# Minibinder design against Marinobacterium FliT

The target is protein FliT from Marinobacterium.

Target sequence: MKPIQECALRLLQSTLALVDAAKAGELSSIDSIQQQRQHLIAELDLLSHQPDDEETLLQIRRIIEQSRELENQASSLLQQQRDEANRTLSKLKVSKKARKAYGEF

Starting binder: SEESEEEIKEKIVEALDRIIEALEKAEEALEEIEELLEELEELEEEGEEEAEEIMQEIPKKFKALKKFQKAFNEALRILIKILRQ

All structures and outcomes here are computed predictions and may not reflect real binding.

## Trial 1: Val13Ile/Ile20Gln/Phe72Tyr/Arg77Lys

This combination underperforms the starting design, the initial reference, in silico. On the binder's first helix, Ile13 trades target Arg82 for Leu89, and Gln20 gives up packing against target Leu78, Gln79 and Arg82 for a hydrogen bond to Ser75. On the second helix, Tyr72 stays against target Gln34, while Lys77 loses the salt bridge to Asp31. The lost packing and charge pairing are both plausible causes.

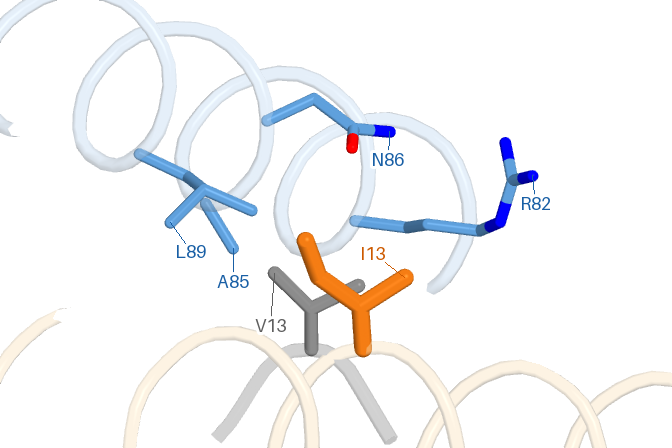
Val13Ile near target Arg82, Ala85, Asn86 and Leu89, with the old side chain gray, the new one orange and target residues blue. The close-ups each come from a single predicted structure, whose polar contacts are dashed; the text counts only contacts that most of the models share.

## Trial 2: Glu27Gln/Leu30Tyr/Phe62Ile/Phe72Thr

Predicted affinity is about unchanged. Binder Gln27 replaces a salt bridge to target Arg68 with a hydrogen bond to its backbone, and Tyr30 adds contact with target Ser67 and a hydrogen bond to Glu71. The smaller Ile62 loses target Ser48, and Thr72 only grazes target Gln34. Gains and losses may cancel.

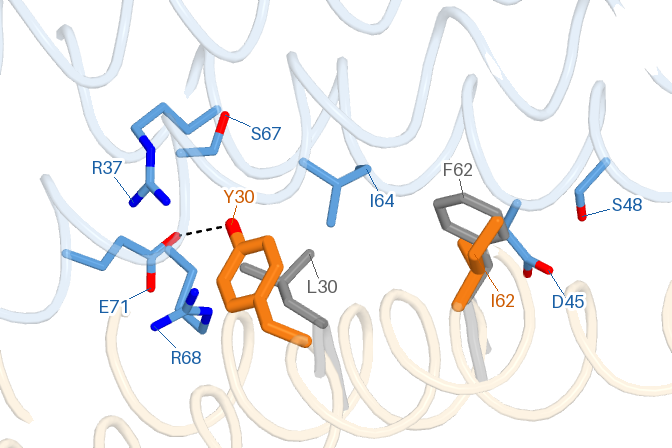
Leu30Tyr and Phe62Ile with target Asp45, Ser48, Ile64, Ser67, Arg68 and Glu71.

## Trial 3: Glu6Lys/Asp17Pro/Glu34Arg/Leu76Ile

These swaps are expected to reduce affinity sharply. The binder has no reliable placement, so explanations rest on the old contacts. Binder Glu6, Asp17 and Glu34 pair with target Lys96, Arg82 and Arg68, respectively, and all these acids are removed. Proline may also distort the first helix, while Ile76 reshapes a contact with target Ile30.

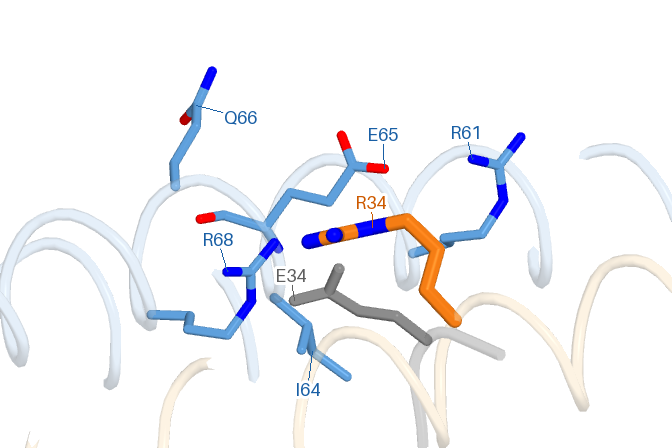
Glu34Arg, overlaid on the reference pose, near target Arg61, Ile64, Glu65 and Arg68.

## Trial 4: Lys66Glu

Lys66Glu underperforms the reference in silico. This second-helix position still touches target Ala42, but its salt bridge to Asp45 becomes a close approach of negative charges. Repulsion is a likely cause, and nearby hydrogen bonds to target Gln34 and Arg37 also disappear.

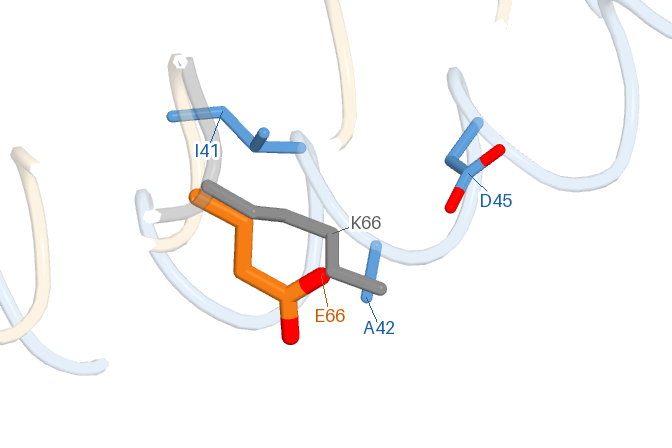
Lys66Glu beside target Ile41, Ala42 and Asp45.

## Trial 5: Glu6Trp/Glu34Arg/Pro59Lys/Leu76Met

A large drop in affinity is predicted, and the pose is uncertain. The swaps remove the acids facing target Lys96 and Arg68, and alter the residues resting on target His49 and Ile30. Binder Arg34 recurs from trial 3 and could be repelled by target Arg68, but both trials also change binder positions 6 and 76.

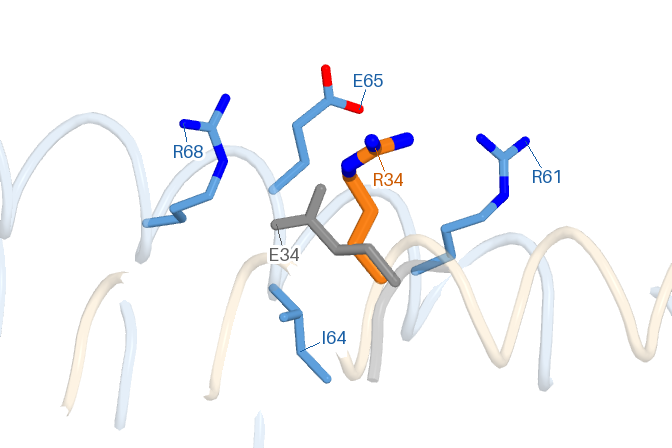
Glu34Arg with target Arg61, Ile64, Glu65 and Arg68.

## Trial 6: Glu38Thr

Glu38Thr performs on a par with the reference in silico. Either side chain merely brushes target Arg61 from the first helix, so there is probably little to gain or lose.

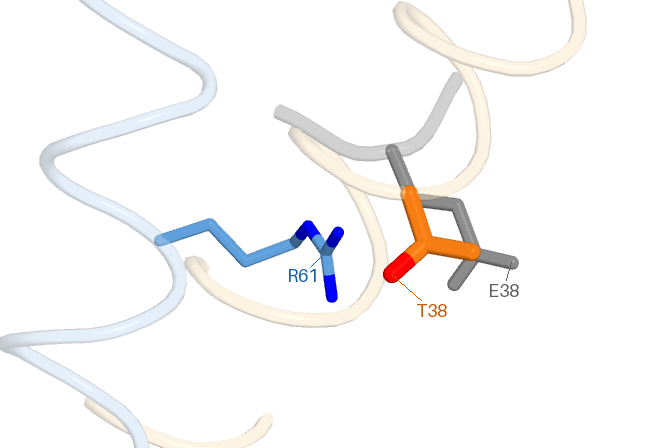
Glu38Thr next to target Arg61.

## Trial 7: Glu41Leu

Glu41Leu is expected to reduce affinity. Leucine keeps contact with target Leu58 and adds Glu54 and Leu57, but forfeits the salt bridge to Arg61. Binder Glu38 takes over that pairing, while the bridge from binder Lys66 to target Asp45 is lost. The extra packing apparently cannot make up for the rearranged polar contacts.

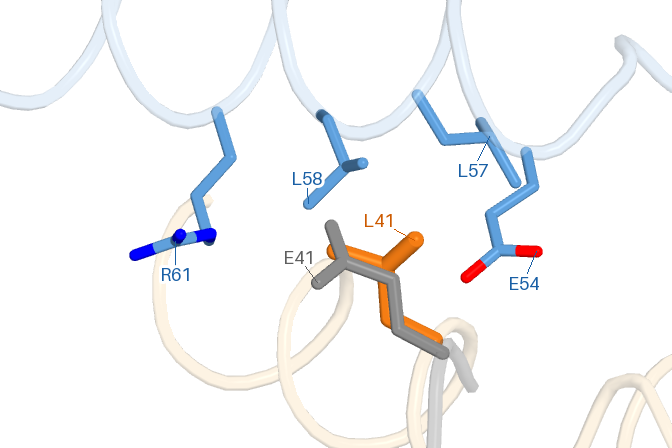
Glu41Leu among target Glu54, Leu57, Leu58 and Arg61.

## Trial 8: Glu6Leu/Lys63Asn/Leu65Asn/Leu76Tyr

In silico, this variant underperforms by a wide margin, with no dependable binding arrangement. Binder Leu6 cannot pair with target Lys96, Asn65 makes a hydrophobic contact with target Ile41 polar, and Tyr76 may crowd target Ile30. Binder Lys63 had little contact to lose. The effects cannot be separated.

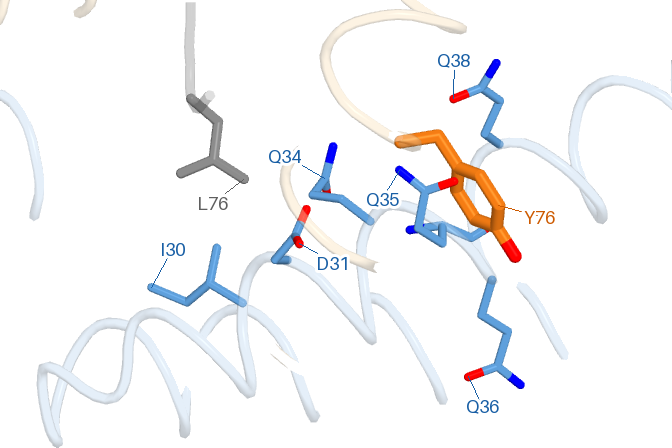
Leu76Tyr, overlaid on the reference pose, near target Ile30, Asp31 and Gln34.

## Trial 9: Leu16Tyr

Leu16Tyr is expected to enhance affinity and becomes the reference. Tyrosine preserves the first helix's packing against target Gln81 and Arg82 and adds a hydrogen bond to Gln81. A ring with a polar tip may suit these long polar side chains, although contacts also shift elsewhere, so the hydrogen bond need not be the cause.

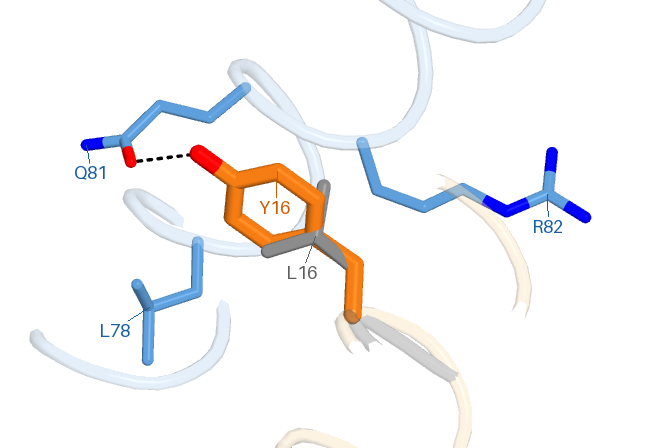
Leu16Tyr with target Leu78, Gln81 and Arg82.

## Trial 10: Ile12Phe/Glu31Tyr/Phe72Tyr/Leu76Lys

This set greatly underperforms the new reference in silico, and its position on the target is unresolved. Binder Ile12 and Glu31 are peripheral, whereas Phe72 and Leu76 both cover target Ile30, with Phe72 also reaching Leu78. Adding a hydroxyl and a charge at this hydrophobic patch may be costly, though the other swaps could contribute.

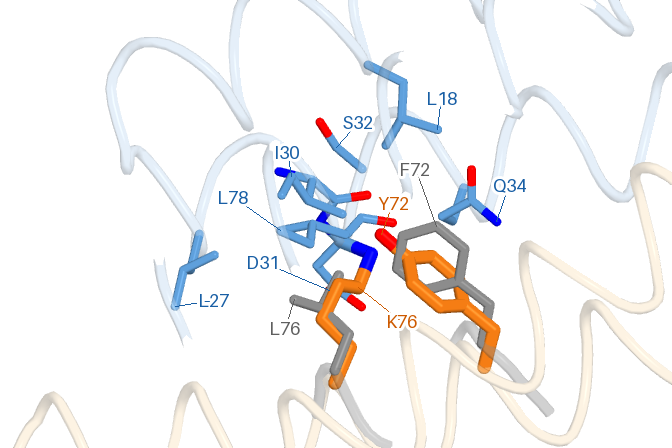
Leu76Lys and Phe72Tyr around target Leu27, Ile30, Asp31, Gln34 and Leu78.

## Trial 11: Leu30Ala/Glu34Ile/Glu41Phe/Leu76Met

Predicted affinity falls steeply. Binder Ala30 scarcely reaches target Ile64 and Arg68, which leucine covered. Ile34 and Phe41 still pack but lose their salt bridges to target Arg68 and Arg61, respectively, and Met76 keeps target Ile30 but not Asp31. Several losses along the first helix may add up.

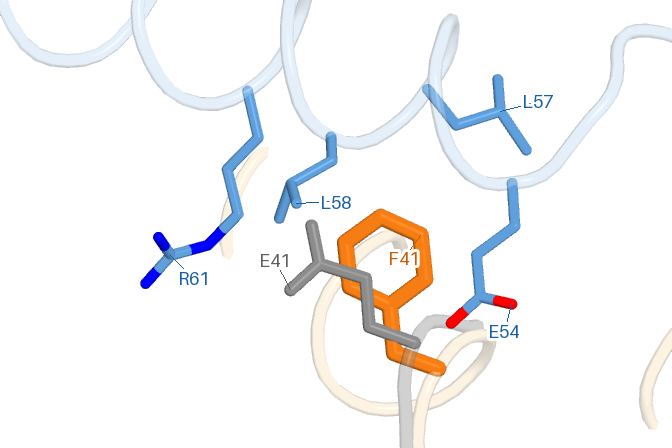
Glu41Phe among target Glu54, Leu57, Leu58 and Arg61.

## Trial 12: Glu5Lys/Gln69Asn/Asn73Ile/Leu83Val

Together these swaps outperform the reference in silico, and all are carried forward alongside Tyr16. The shorter binder Asn69 gives up a hydrogen bond to target Arg37 but bonds to Gln38 and to both the side chain and backbone of Gln34. Ile73 replaces hydrogen bonds with packing against target Gln34, Gln35 and Gln38. This second-helix pair may fit the glutamine cluster better, though neither swap is isolated. Binder Lys5 and Val83 hardly contact the target.

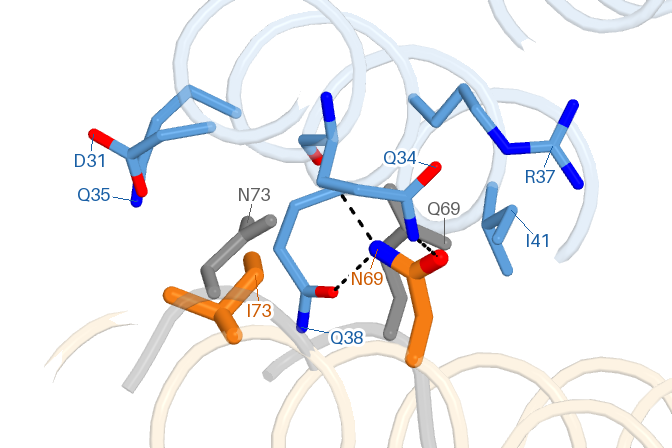
Gln69Asn and Asn73Ile with target Gln34, Gln35, Arg37, Gln38 and Ile41.

## Trial 13: Leu76Lys

On its own, Leu76Lys is expected to reduce affinity. Lysine gains a salt bridge to target Asp31 and a hydrogen bond to Gln34, but leaves Ile30. Hydrophobic cover here seems worth more than the added polar contacts.

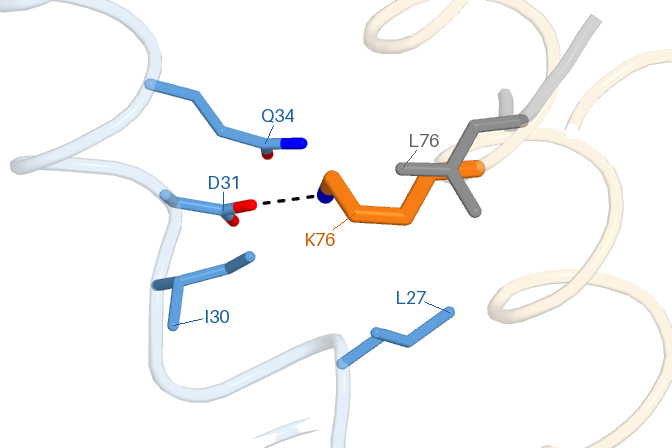
Leu76Lys beside target Leu27, Ile30, Asp31 and Gln34.

## Trial 14: Tyr16Leu/Lys66Ala/Asn69Ile/Phe72Tyr

The variant underperforms in silico. Binder Ala66 loses the salt bridge to target Asp45, and Ile69 cannot reproduce asparagine's hydrogen bonds to target Gln34 and Gln38. Leu16 no longer meets target Gln81, nor Tyr72 target Leu78. The weakened polar network on the second helix is one plausible explanation.

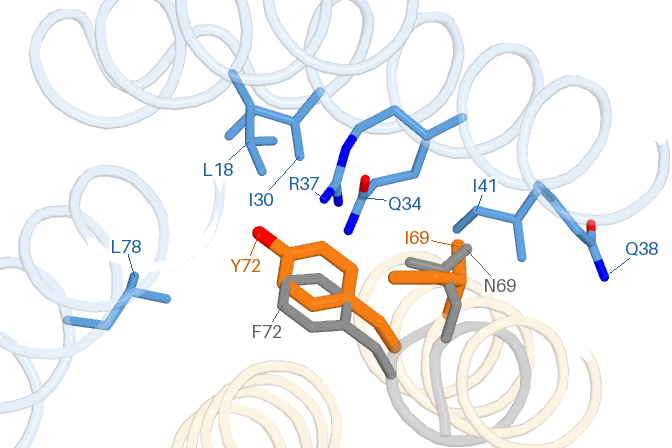
Asn69Ile and Phe72Tyr with target Ile30, Gln34, Gln38, Ile41 and Leu78.

## Trial 15: Tyr16Leu

Tyr16Leu alone leaves predicted affinity essentially level, and tyrosine stays. Both residues pack against target Gln81 and Arg82, and the reference now lacks the hydrogen bond seen in trial 9. Tyrosine's advantage therefore appears to depend on the rest of the design.

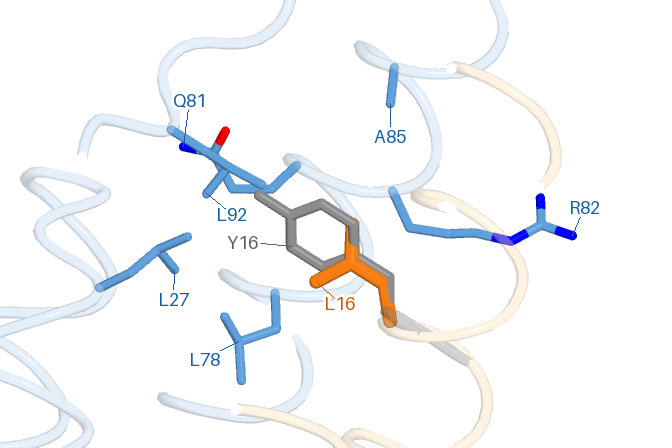
Tyr16Leu near target Leu78, Gln81, Arg82 and Ala85.

## Trial 16: Glu24Lys/Pro59Ala/Phe72Ile/Arg77Phe

Reduced affinity is expected from this combination. Binder Phe77 abandons the salt bridge to target Asp31, Ile72 loses target Ile30 and Leu78, and Ala59 keeps target His49 but not Ser48. Binder position 24 has little contact either way, so the second-helix losses are the likelier cause.

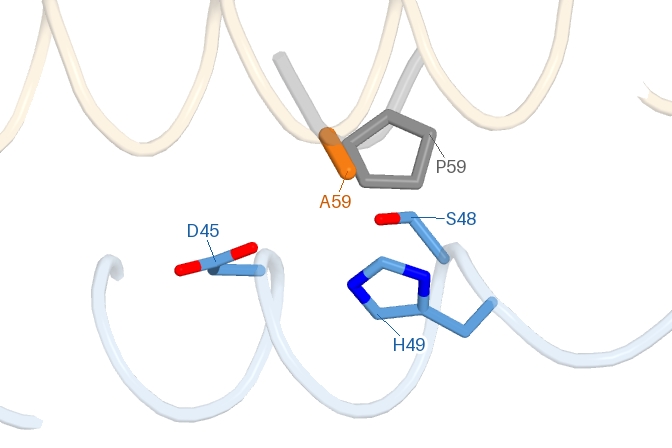
Pro59Ala near target Asp45, Ser48 and His49.

## Trial 17: Glu34Tyr

Glu34Tyr roughly matches the reference in silico. Tyrosine packs against target Arg61 and Glu65, giving up Ile64 and the salt bridge to Arg68 but relieving a like-charge encounter with Glu65. These effects may offset each other.

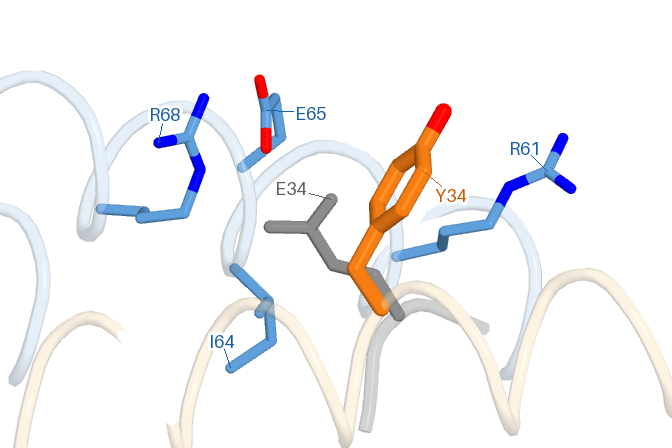
Glu34Tyr among target Arg61, Ile64, Glu65 and Arg68.

## Trial 18: Glu27Ala

No clear change in affinity is predicted for Glu27Ala. Alanine loses the salt bridge to target Arg68 and most contact with Asn72, and the bridge from binder Lys66 to target Asp45 also disappears. The contacts do not explain this tolerance.

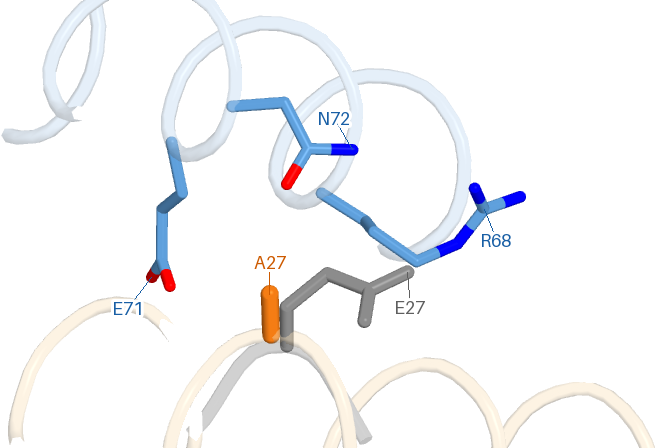
Glu27Ala with target Arg68, Glu71 and Asn72.

## The resulting design

The best design is the reference from trial 12, carrying Glu5Lys/Leu16Tyr/Gln69Asn/Asn73Ile/Leu83Val. It outperforms the start in silico, and its interface is predicted with confidence.

Final binder: SEESKEEIKEKIVEAYDRIIEALEKAEEALEEIEELLEELEELEEEGEEEAEEIMQEIPKKFKALKKFNKAFIEALRILIKIVRQ

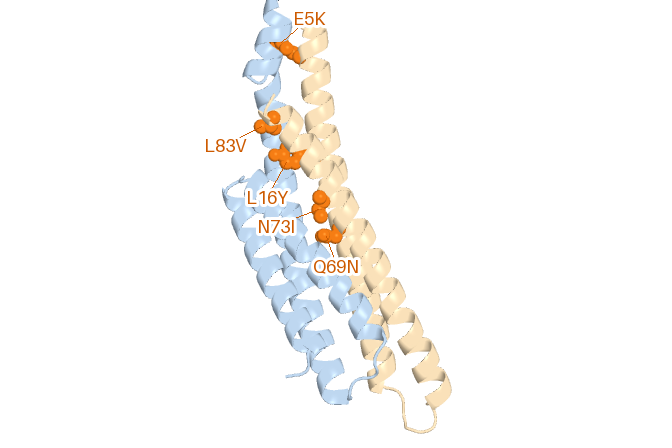
The final complex, with the target pale blue, the binder pale orange and side chains that differ from the start as orange spheres.

## What FliT wants from a binder

On the first helix, the predictions favor keeping substantial side chains at binder positions 20 and 30, against target Leu78 and Ile64, although the evidence comes from combined swaps. Tyrosine suits position 16, with leucine comparable in the final design. Position 41 prefers glutamate, facing target Arg61, to leucine. Positions 27, 34 and 38 tolerate individual neutral replacements, so not every salt bridge is essential.

On the second helix, the predictions favor leucine at binder position 76 over target Ile30, lysine at 66 opposite target Asp45, and Asn69 with Ile73 against the target's glutamine cluster. Binder Arg77, paired with target Asp31, and Phe72 are reasonable to keep, though neither is tested alone and Thr72 is tolerated in one combination.

The clearest changes to avoid are an acid at binder position 66 and replacing Leu76 with lysine or Glu41 with leucine. Pro17, Arg34 and swaps at Glu6 appear only in strongly disfavored combinations, so they remain suspect without being individually implicated.